Target, an archaeal dinitrogenase iron-molybdenum cofactor biosynthesis domain-containing protein: MRVKIAIPVKDNEGLESVISDVFSRAKYFFIGELEKERLVESSIIENEYTSLEYGAGPLVIKMLKDKGVKVVATREIGMGASSLLKSYGIKRIQASEGTTVKELIKLIQREL

Starting antibody Fv, with heavy (HC) and light (LC) chains each numbered sequentially: VH: EVQLVESGGGLVKPGGSLKLSCTASGFTLRNSPMSWVRQTPEKRLEWVAFIDNKVNFEYYPDTVKGRFTISRDNAENTLYLQMSSLKSEDTAIYYCARLGSKLKMYWGLGTTLTVSS VL: DIQMTQSPSSLSASLGGRVTITCKASQDIHKYLAWYQHKPGKGPRLLIHYASSLQPGIPSRFSGSGSGRDYSFSISNLEPEDVATYYCLQPLDFDSFGAGTKLELK

The two are predicted to dock like this:
């Protein structure tokens, strides 16, 4: 069974992209599909909500839900964002600063 | 000129109900995501409801989930917040806000709810 | 929610003077902090985003700085049109405002 994941990233460097310091204001999102222990599809999308004056959290999380995302890896986030992710059944894995997408996929796979 | 005017605030006893209104002018309400935001006596602003303009999606934080309902009447260009089972912690100034604007955030003037016995 | 503590609640200063307002966040907000000006009868106006980035058309006598949890906003060379209430806002996932600082001229 495939599990869709999302990782907010600073740049568009594929698996070498680095996790963003922030979630809803990240410049890009890495979107991937994991099947068992393999990444079978992936893309990086621009975050259309990064320049909103406010309200980015609900809109980004809804976008991820609508894309079928089941797992996100993030840095520190506020309780509101954590609560909304949980309400949608999206599992959140906390990551360290400077972690690459490649490293985060391994962390997510351990939690599956 | 974009304007948002809230009304319907007042004094309510704990357990009571109240419906707030926000009349929009200068834009079509259905084309923007909208929210209700409250300013607590401690002066913090808190989100209490969100409604998407593109799909049927509403969000409520756990503090008000099940008690508050956001809705809109596109024909009247009006946003609503129906509140029930009110608690003293719900005492606040309630603002209607336009979301999803590319470069601007628009606020109403606020309407005050006091929940006191 | 990320709490914003804004100080002071009010200020009184002379024309041509300088004032400084601070905001402290309850957690690291990574410079995602904005400063707004609000005048009676007008909607809030965004002055500064990302802690220090001046919006187009905003005079350079407005400035912001900070990182982590601690942020500052200053107005130098005060002018009569600067009489307003000023707010900080963290616009991360779920937005939080400071309580505001009312600026008056002596």
């Amino acid at each position: 069974m495939r599990v869709k994941i999302a990782i907010p990233v600073k740049d568009n460097e594929g698996l070498e992209s680095v996790i963003s310091d922030v979630f809803s204001r990240a410049k890009y999102f890495f979107i991937g599909e994991l099947e068992k222990e393999r990444l079978v599809e992936s893309s990086i999308i621009e975050n259309e909500y990064t320049s909103l004056e406010y309200g980015a959290g609900p809109l980004v999380i809804k976008m991820l839900k609508d894309k079928g995302v089941k797992v996100v890896a993030t840095r520190e986030i506020g309780m509101g964002a954590s609560s909304l992710l949980k309400s949608y059944g999206i599992k959140r894995i906390q990551a360290s600063e400077g972690t690459t997408v490649k490293e985060l996929i391994k962390l997510i796979q351990r939690e599956l | 000129e974009v304007q948002l005017v809230e009304s319907g605030g007042g004094l309510v006893k704990p357990g009571g109900s109240l419906k707030l209104s926000c009349t929009a002018s200068g834009f079509t309400l259905r084309n923007s995501p909208m929210s209700w935001v409250r300013q607590t006596p401690e002066k913090r602003l808190e989100w209490v409801a969100f409604i998407d303009n593109k799909v049927n999606f509403e969000y409520y934080p756990d503090t008000v989930k099940g008690r508050f309902t956001i809705s809109r009447d596109n024909a009247e260009n009006t946003l609503y917040l129906q509140m029930s089972s009110l608690k003293s912690e719900d005492t606040a100034i309630y603002y209607c806000a336009r979301l999803g604007s590319k470069l601007k955030m628009y606020w109403g003037l606020g309407t005050t709810l006091t929940v006191s016995s | 929610d990320i709490q914003m503590t804004q100080s002071p609640s009010s200020l009184s200063a002379s024309l041509g003077g300088r004032v400084t307002i601070t905001c402290k966040a309850s957690q690291d907000i990574h410079k995602y902090l904005a400063w707004y000006q609000h005048k009676p009868g007008k909607g809030p106006r965004l002055l500064i985003h990302y802690a220090s980035s001046l919006q187009p058309g905003i005079p350079s006598r407005f400035s912001g700085s900070g990182s982590g949890r601690d942020y500052s906003f200053s107005i130098s060379n005060l002018e009569p049109e600067d009489v307003a209430t000023y707010y900080c806002l963290q616009p991360l996932d779920f937005d939080s405002f400071g309580a505001g600082t009312k600026l008056e001229l002596k």

All structures and outcomes were predicted by computation, and none was measured.

## HC Phe50 in CDR-H2

When HC p.Phe50Ile was introduced into the starting design, predicted binding was essentially unchanged. The ring had rested on target Pro58 and Leu59, whereas isoleucine met target Gly55. Target Tyr54 exchanged HC Trp47 for HC Ser35 and Val37 as partners. Phenylalanine was retained.

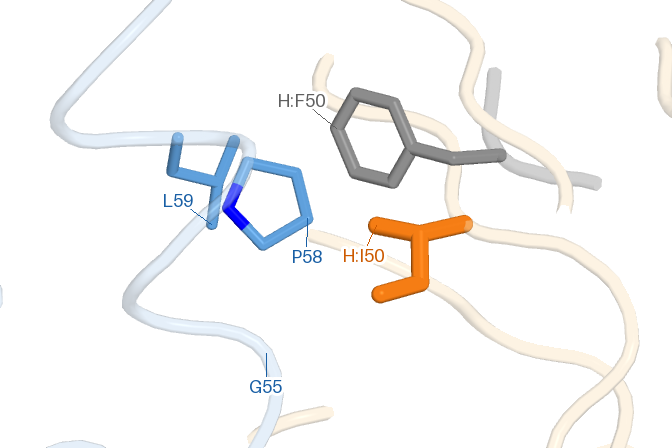
HC p.Phe50Ile is shown with the old side chain gray, the new one orange, and target Gly55, Pro58 and Leu59 blue. Throughout, dashed lines are the polar contacts of just the one model drawn; some don't hold up in repeat predictions, and the text doesn't count them.

## HC Ser101 in CDR-H3

Next to the starting design, the HC p.Ser101Thr mutant was predicted to bind about equally well. Serine had only grazed target Leu52 and threonine made no lasting contact, so little seemed at stake. Serine stayed.

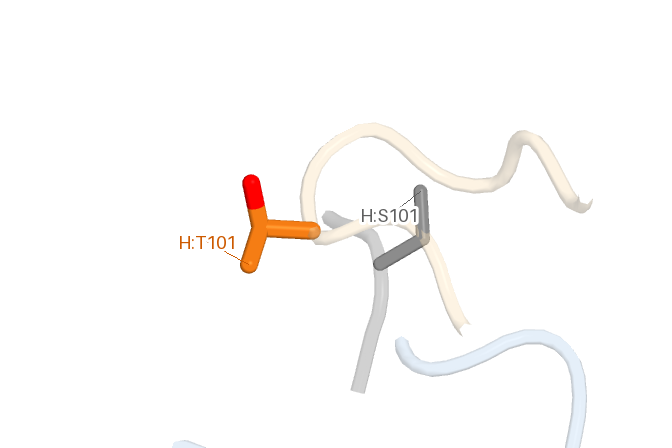
HC p.Ser101Thr is shown with no target residue near enough to draw.

## LC Leu92 in CDR-L3

LC p.Leu92Tyr gave a far looser predicted binder and was dropped. Leucine had lain against target Val22. The mutant could not be placed reliably on the target, so poor accommodation of the larger ring was only a possible explanation.

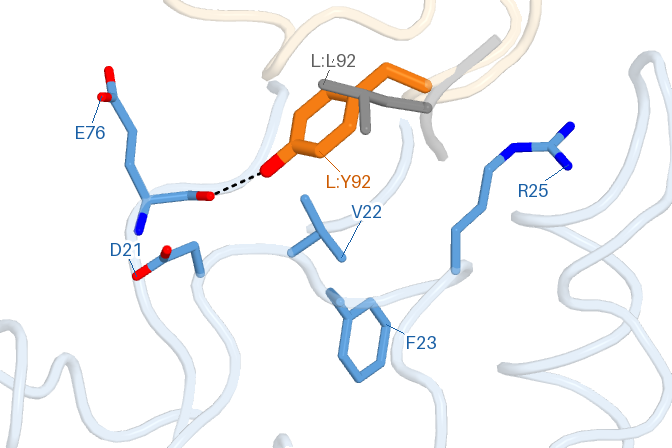
LC p.Leu92Tyr is shown with target Asp21, Val22, Phe23, Arg25 and Glu76.

## HC Met105 in CDR-H3

HC p.Met105Gly appeared favorable to modelled binding and was carried forward. Methionine had leaned on target Tyr54, whereas the glycine backbone hydrogen-bonded to target Glu53. Hydrogen bonds also formed from HC Ser35 to target Tyr54 and from the LC Leu92 backbone to target Arg25. Removing the long side chain may have let the target loop settle more closely.

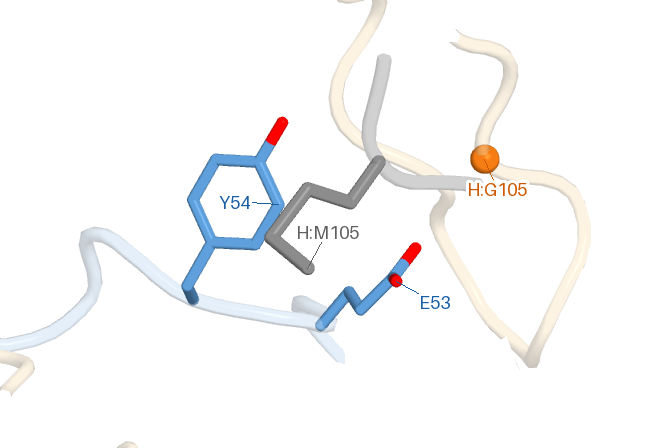
HC p.Met105Gly is shown beside target Glu53 and Tyr54.

## HC Gly105 in CDR-H3

When HC p.Gly105Asn was introduced into the best design so far, predicted binding hardly changed. Packing against target Glu53 replaced the backbone hydrogen bond. Glycine was kept, although a short polar residue apparently also fitted.

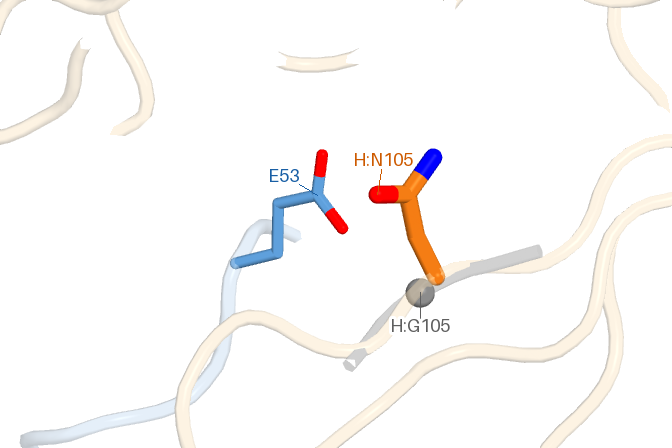
HC p.Gly105Asn is shown beside target Glu53.

## HC Gly100 and LC Leu89

Next to the best design so far, the HC p.Gly100Gln/LC p.Leu89Tyr mutant was predicted to bind similarly and was not adopted. Glutamine lost glycine's backbone hydrogen bond to target Glu53. Leucine had brushed target Tyr54, and tyrosine only brushed target Glu53 and Tyr54. Nearby LC contacts with target Asp21, Val22 and Glu53 also disappeared, leaving the neutral result unexplained.

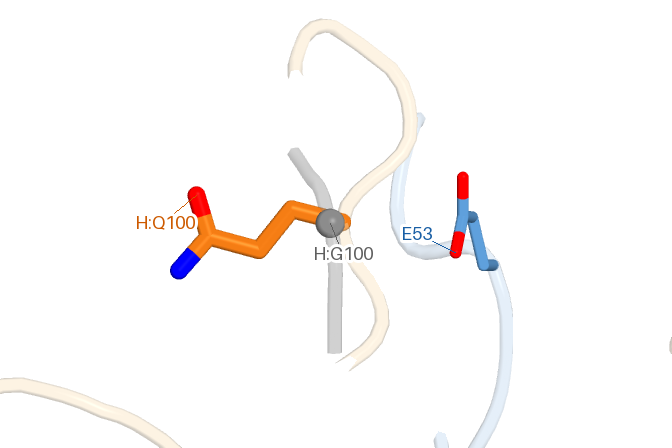
HC p.Gly100Gln is shown with target Glu53.

## LC Asp93 and Phe94 in CDR-L3

LC p.Asp93Arg/p.Phe94Gly gave about as tight a predicted binder as the best design so far. Aspartate had hydrogen-bonded to target Ser24 and Gly57, and phenylalanine had covered target Gly57, Pro58, Gly80, Ala81 and Leu84. Arginine instead formed a salt bridge with target Glu76 and touched target Ile77 and Gly78, while glycine held no stable contact. The new charge pairing may have offset the losses. Neither substitution was kept.

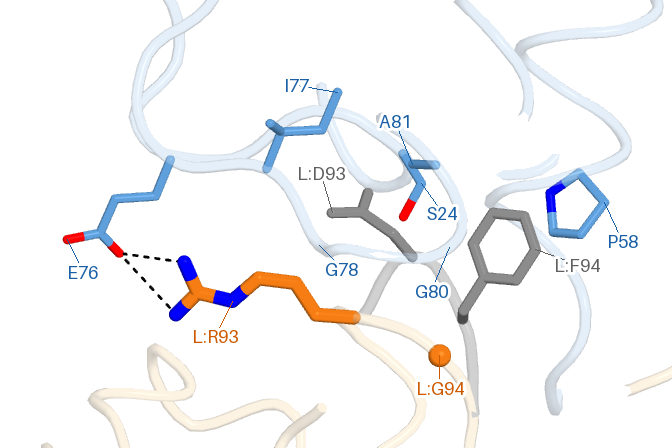
LC p.Asp93Arg/p.Phe94Gly is shown among target residues including Ser24, Pro58, Glu76 and Ala81.

## LC Pro91 in CDR-L3

LC p.Pro91Glu appeared strongly unfavorable to predicted binding and was dropped. Glutamate preserved proline's backbone hydrogen bond to target Arg25 and its packing with target Tyr54. However, LC Tyr36 and Leu46 lost hold of target Glu53, and HC Ser35 lost its bond to target Tyr54. A negative charge near target Glu53 may have disturbed that loop.

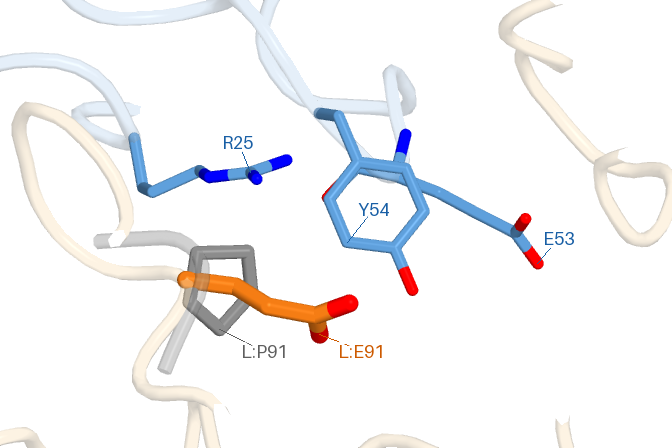
LC p.Pro91Glu is shown with target Arg25, Glu53 and Tyr54.

## LC Pro91 revisited

When LC p.Pro91Ile was introduced instead, predicted binding was essentially unchanged, and proline stayed. Isoleucine kept proline's contacts and added packing against target Arg25. The bond from LC Tyr36 to target Glu53 was again lost, suggesting that glutamate's penalty came more from its charge than from that loss alone.

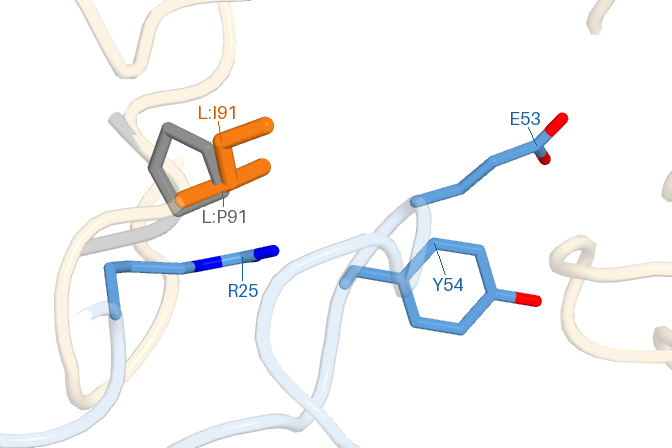
LC p.Pro91Ile is shown with target Arg25, Glu53 and Tyr54.

## HC Leu99 in CDR-H3

Next to the best design so far, the HC p.Leu99Glu mutant was expected to bind about equally well. Like leucine, glutamate lay against target Tyr54, but it also reached target Leu52 and hydrogen-bonded to the target Glu53 backbone. The cost of burying a charge may have cancelled these gains. Leucine stayed.

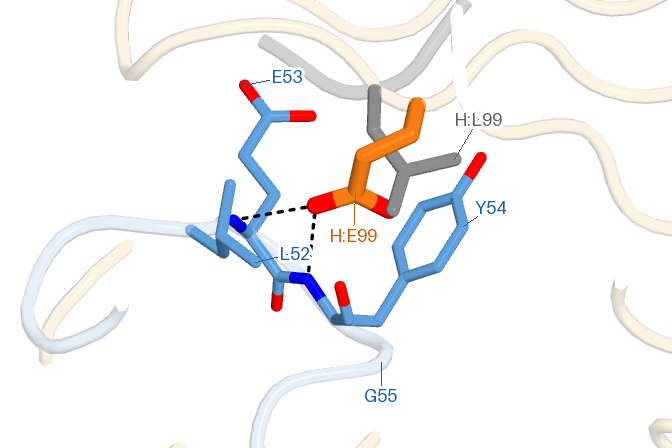
HC p.Leu99Glu is shown with target Leu52, Glu53, Tyr54 and Gly55.

## LC Leu92 revisited

LC p.Leu92Phe produced a far looser predicted binder and was dropped. Phenylalanine still met target Val22 but lacked leucine's backbone bond to target Arg25. Neighboring LC Asp93 lost its hydrogen bonds to target Ser24 and bonded to target Gly78 instead. Together with the tyrosine result, this suggested that an aromatic ring fitted poorly here.

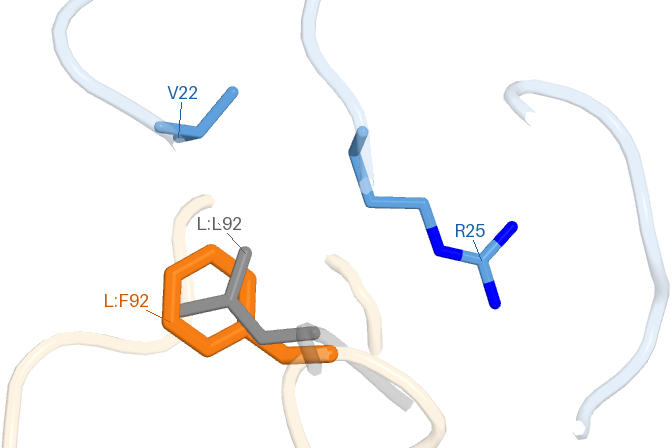
LC p.Leu92Phe is shown beside target Val22 and Arg25.

## HC Pro33 and Ser101

HC p.Pro33Asn/p.Ser101Phe appeared favorable to computed binding, and both substitutions were carried forward. Proline had made no regular contact, and asparagine only skimmed target Leu52. Serine had grazed target Ser51, whereas phenylalanine packed against target Glu48, Tyr49 and Leu52. Covering that partly hydrophobic patch was a plausible source of the gain, but neither substitution was tested alone.

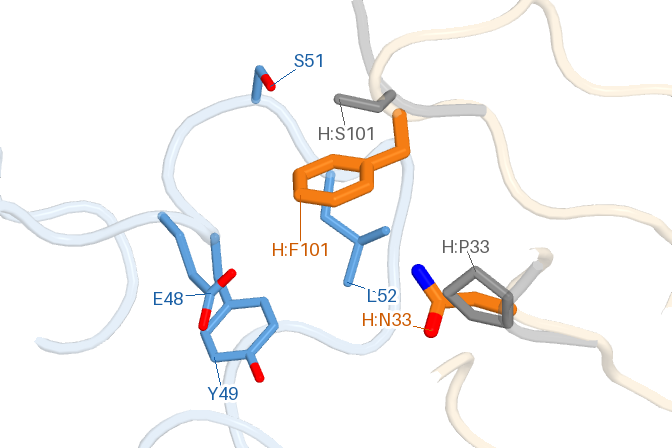
HC p.Pro33Asn/p.Ser101Phe is shown with target Glu48, Tyr49, Ser51 and Leu52.

## HC Ser35 in CDR-H1

When HC p.Ser35Asn was introduced into the best design so far, predicted binding weakened, so serine stayed. Its hydrogen bond to target Tyr54 gave way to a faint contact, and HC Gly100 lost its bond to the target Glu53 backbone. The larger amide may have shifted the loop, despite new contacts between HC Phe101 and target Ser51.

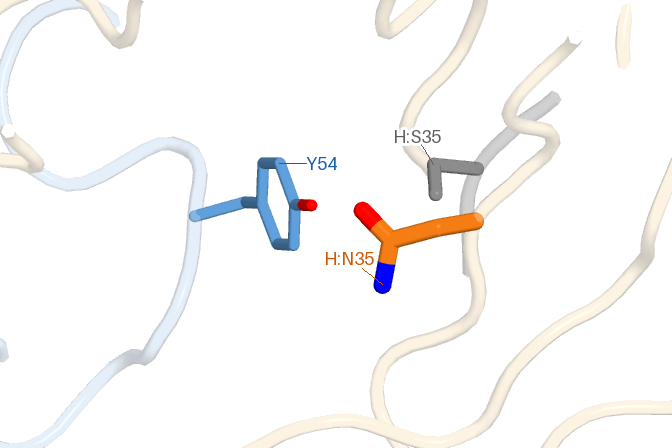
HC p.Ser35Asn is shown beside target Tyr54.

## HC Gly100 revisited

Next to the best design so far, the HC p.Gly100Leu mutant was predicted to bind worse and was dropped. The glycine backbone had hydrogen-bonded to target Glu53, whereas leucine only skimmed target Ser51 through Glu53. HC Lys102 and Leu103 bonded to target Ser51, suggesting a rearranged CDR-H3. Glutamine had been tolerated in an earlier double mutant, so the penalty may depend on leucine's shape or its surroundings.

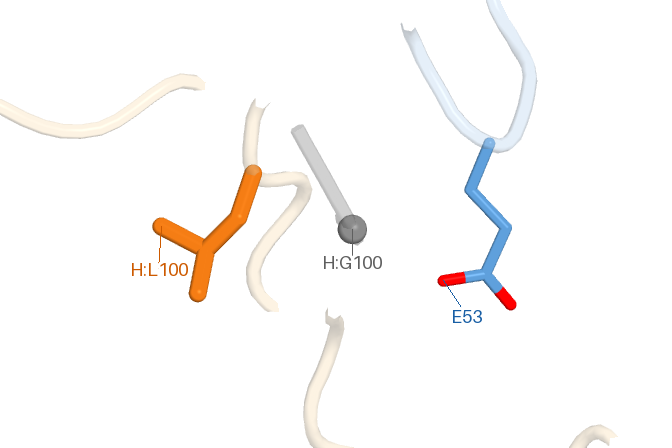
HC p.Gly100Leu is shown beside target Glu53.

## HC Leu99 revisited

HC p.Leu99Ser gave about as tight a predicted binder as the best design so far and was not adopted. Serine gave up leucine's contact with target Leu52 but stayed against target Tyr54 and hydrogen-bonded to it. This may have compensated for HC Ser35 losing its bond to the same residue.

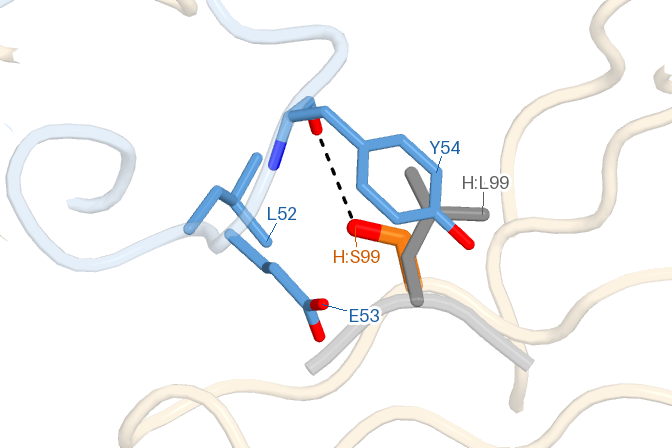
HC p.Leu99Ser is shown with target Leu52, Glu53 and Tyr54.

## HC Tyr59 in CDR-H2

HC p.Tyr59Gly appeared unfavorable to predicted binding and was dropped. Tyrosine had covered target Pro58 and Leu84, while glycine scarcely reached the latter. Bonds from HC Ser35 to target Tyr54 and from HC Gly100 to the target Glu53 backbone also disappeared, so the ring may have steadied the wider interface.

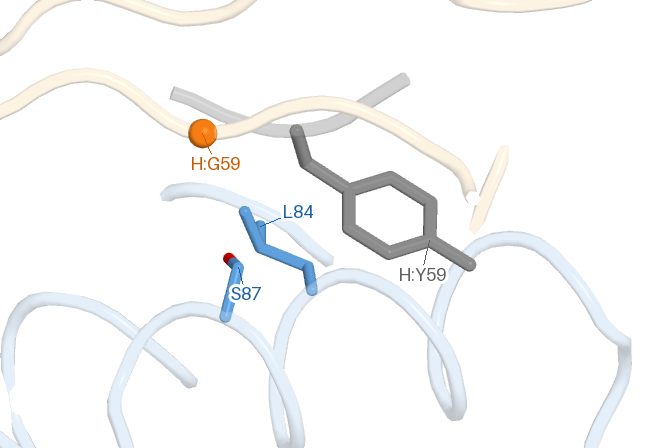
HC p.Tyr59Gly is shown with target Leu84 and Ser87, with the old binder laid onto the new pose.

## Another substitution at HC Leu99

When HC p.Leu99Ile was introduced into the best design so far, predicted binding improved, and the substitution was kept. Isoleucine preserved leucine's packing with target Leu52 and Tyr54 and added target Glu53. Branching closer to the backbone probably matched the loop better without burying a charge.

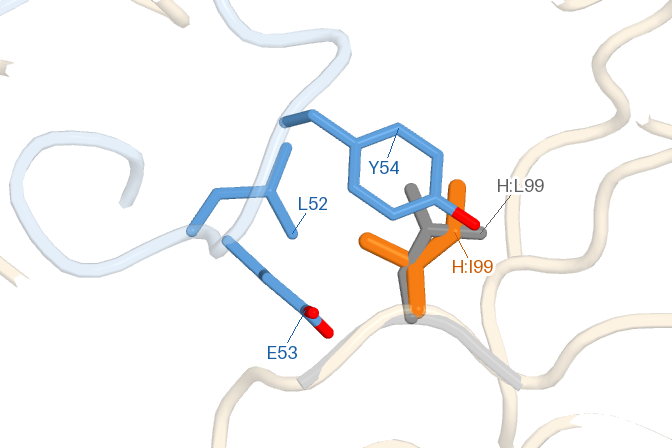
HC p.Leu99Ile is shown with target Leu52, Glu53 and Tyr54.

## What the predictions favored

The best design overall carried HC p.Pro33Asn/p.Leu99Ile/p.Ser101Phe/p.Met105Gly and was predicted to bind far better than the start, with a confidently modelled interface.

Its sequence: VH: EVQLVESGGGLVKPGGSLKLSCTASGFTLRNSNMSWVRQTPEKRLEWVAFIDNKVNFEYYPDTVKGRFTISRDNAENTLYLQMSSLKSEDTAIYYCARIGFKLKGYWGLGTTLTVSS VL: DIQMTQSPSSLSASLGGRVTITCKASQDIHKYLAWYQHKPGKGPRLLIHYASSLQPGIPSRFSGSGSGRDYSFSISNLEPEDVATYYCLQPLDFDSFGAGTKLELK

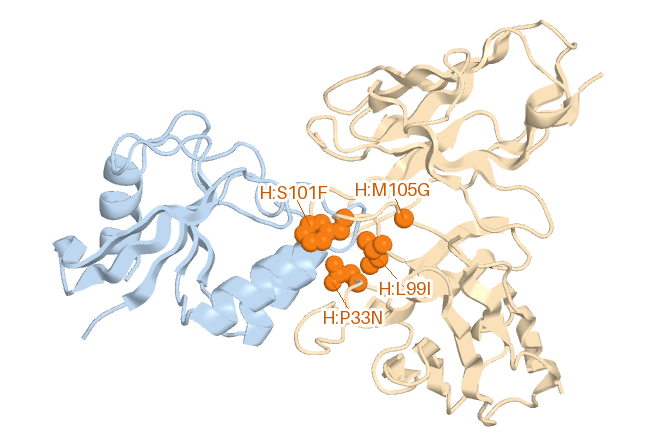
The final complex is shown with the target pale blue, the binder pale orange, and side chains that differ from the start as orange spheres.

The predictions favored a close fit around target Leu52, Glu53 and Tyr54. That meant isoleucine at HC 99, small residues at HC 35 (serine) and HC 100 (glycine), and glycine or asparagine at HC 105. HC Phe101, introduced together with HC Asn33, extended the contact to target Glu48 and Tyr49. The ring of HC Tyr59 was worth keeping over target Pro58 and Leu84.

On the light chain, the models preferred leucine at LC 92 against target Val22, and nonpolar proline or isoleucine at LC 91. LC Asp93 and Phe94 made extensive contacts, although an arginine and glycine pair served about equally well. The predictions argued against aromatic rings at LC 92 and glutamate at LC 91 above all, and also against asparagine at HC 35, leucine at HC 100 and glycine at HC 59.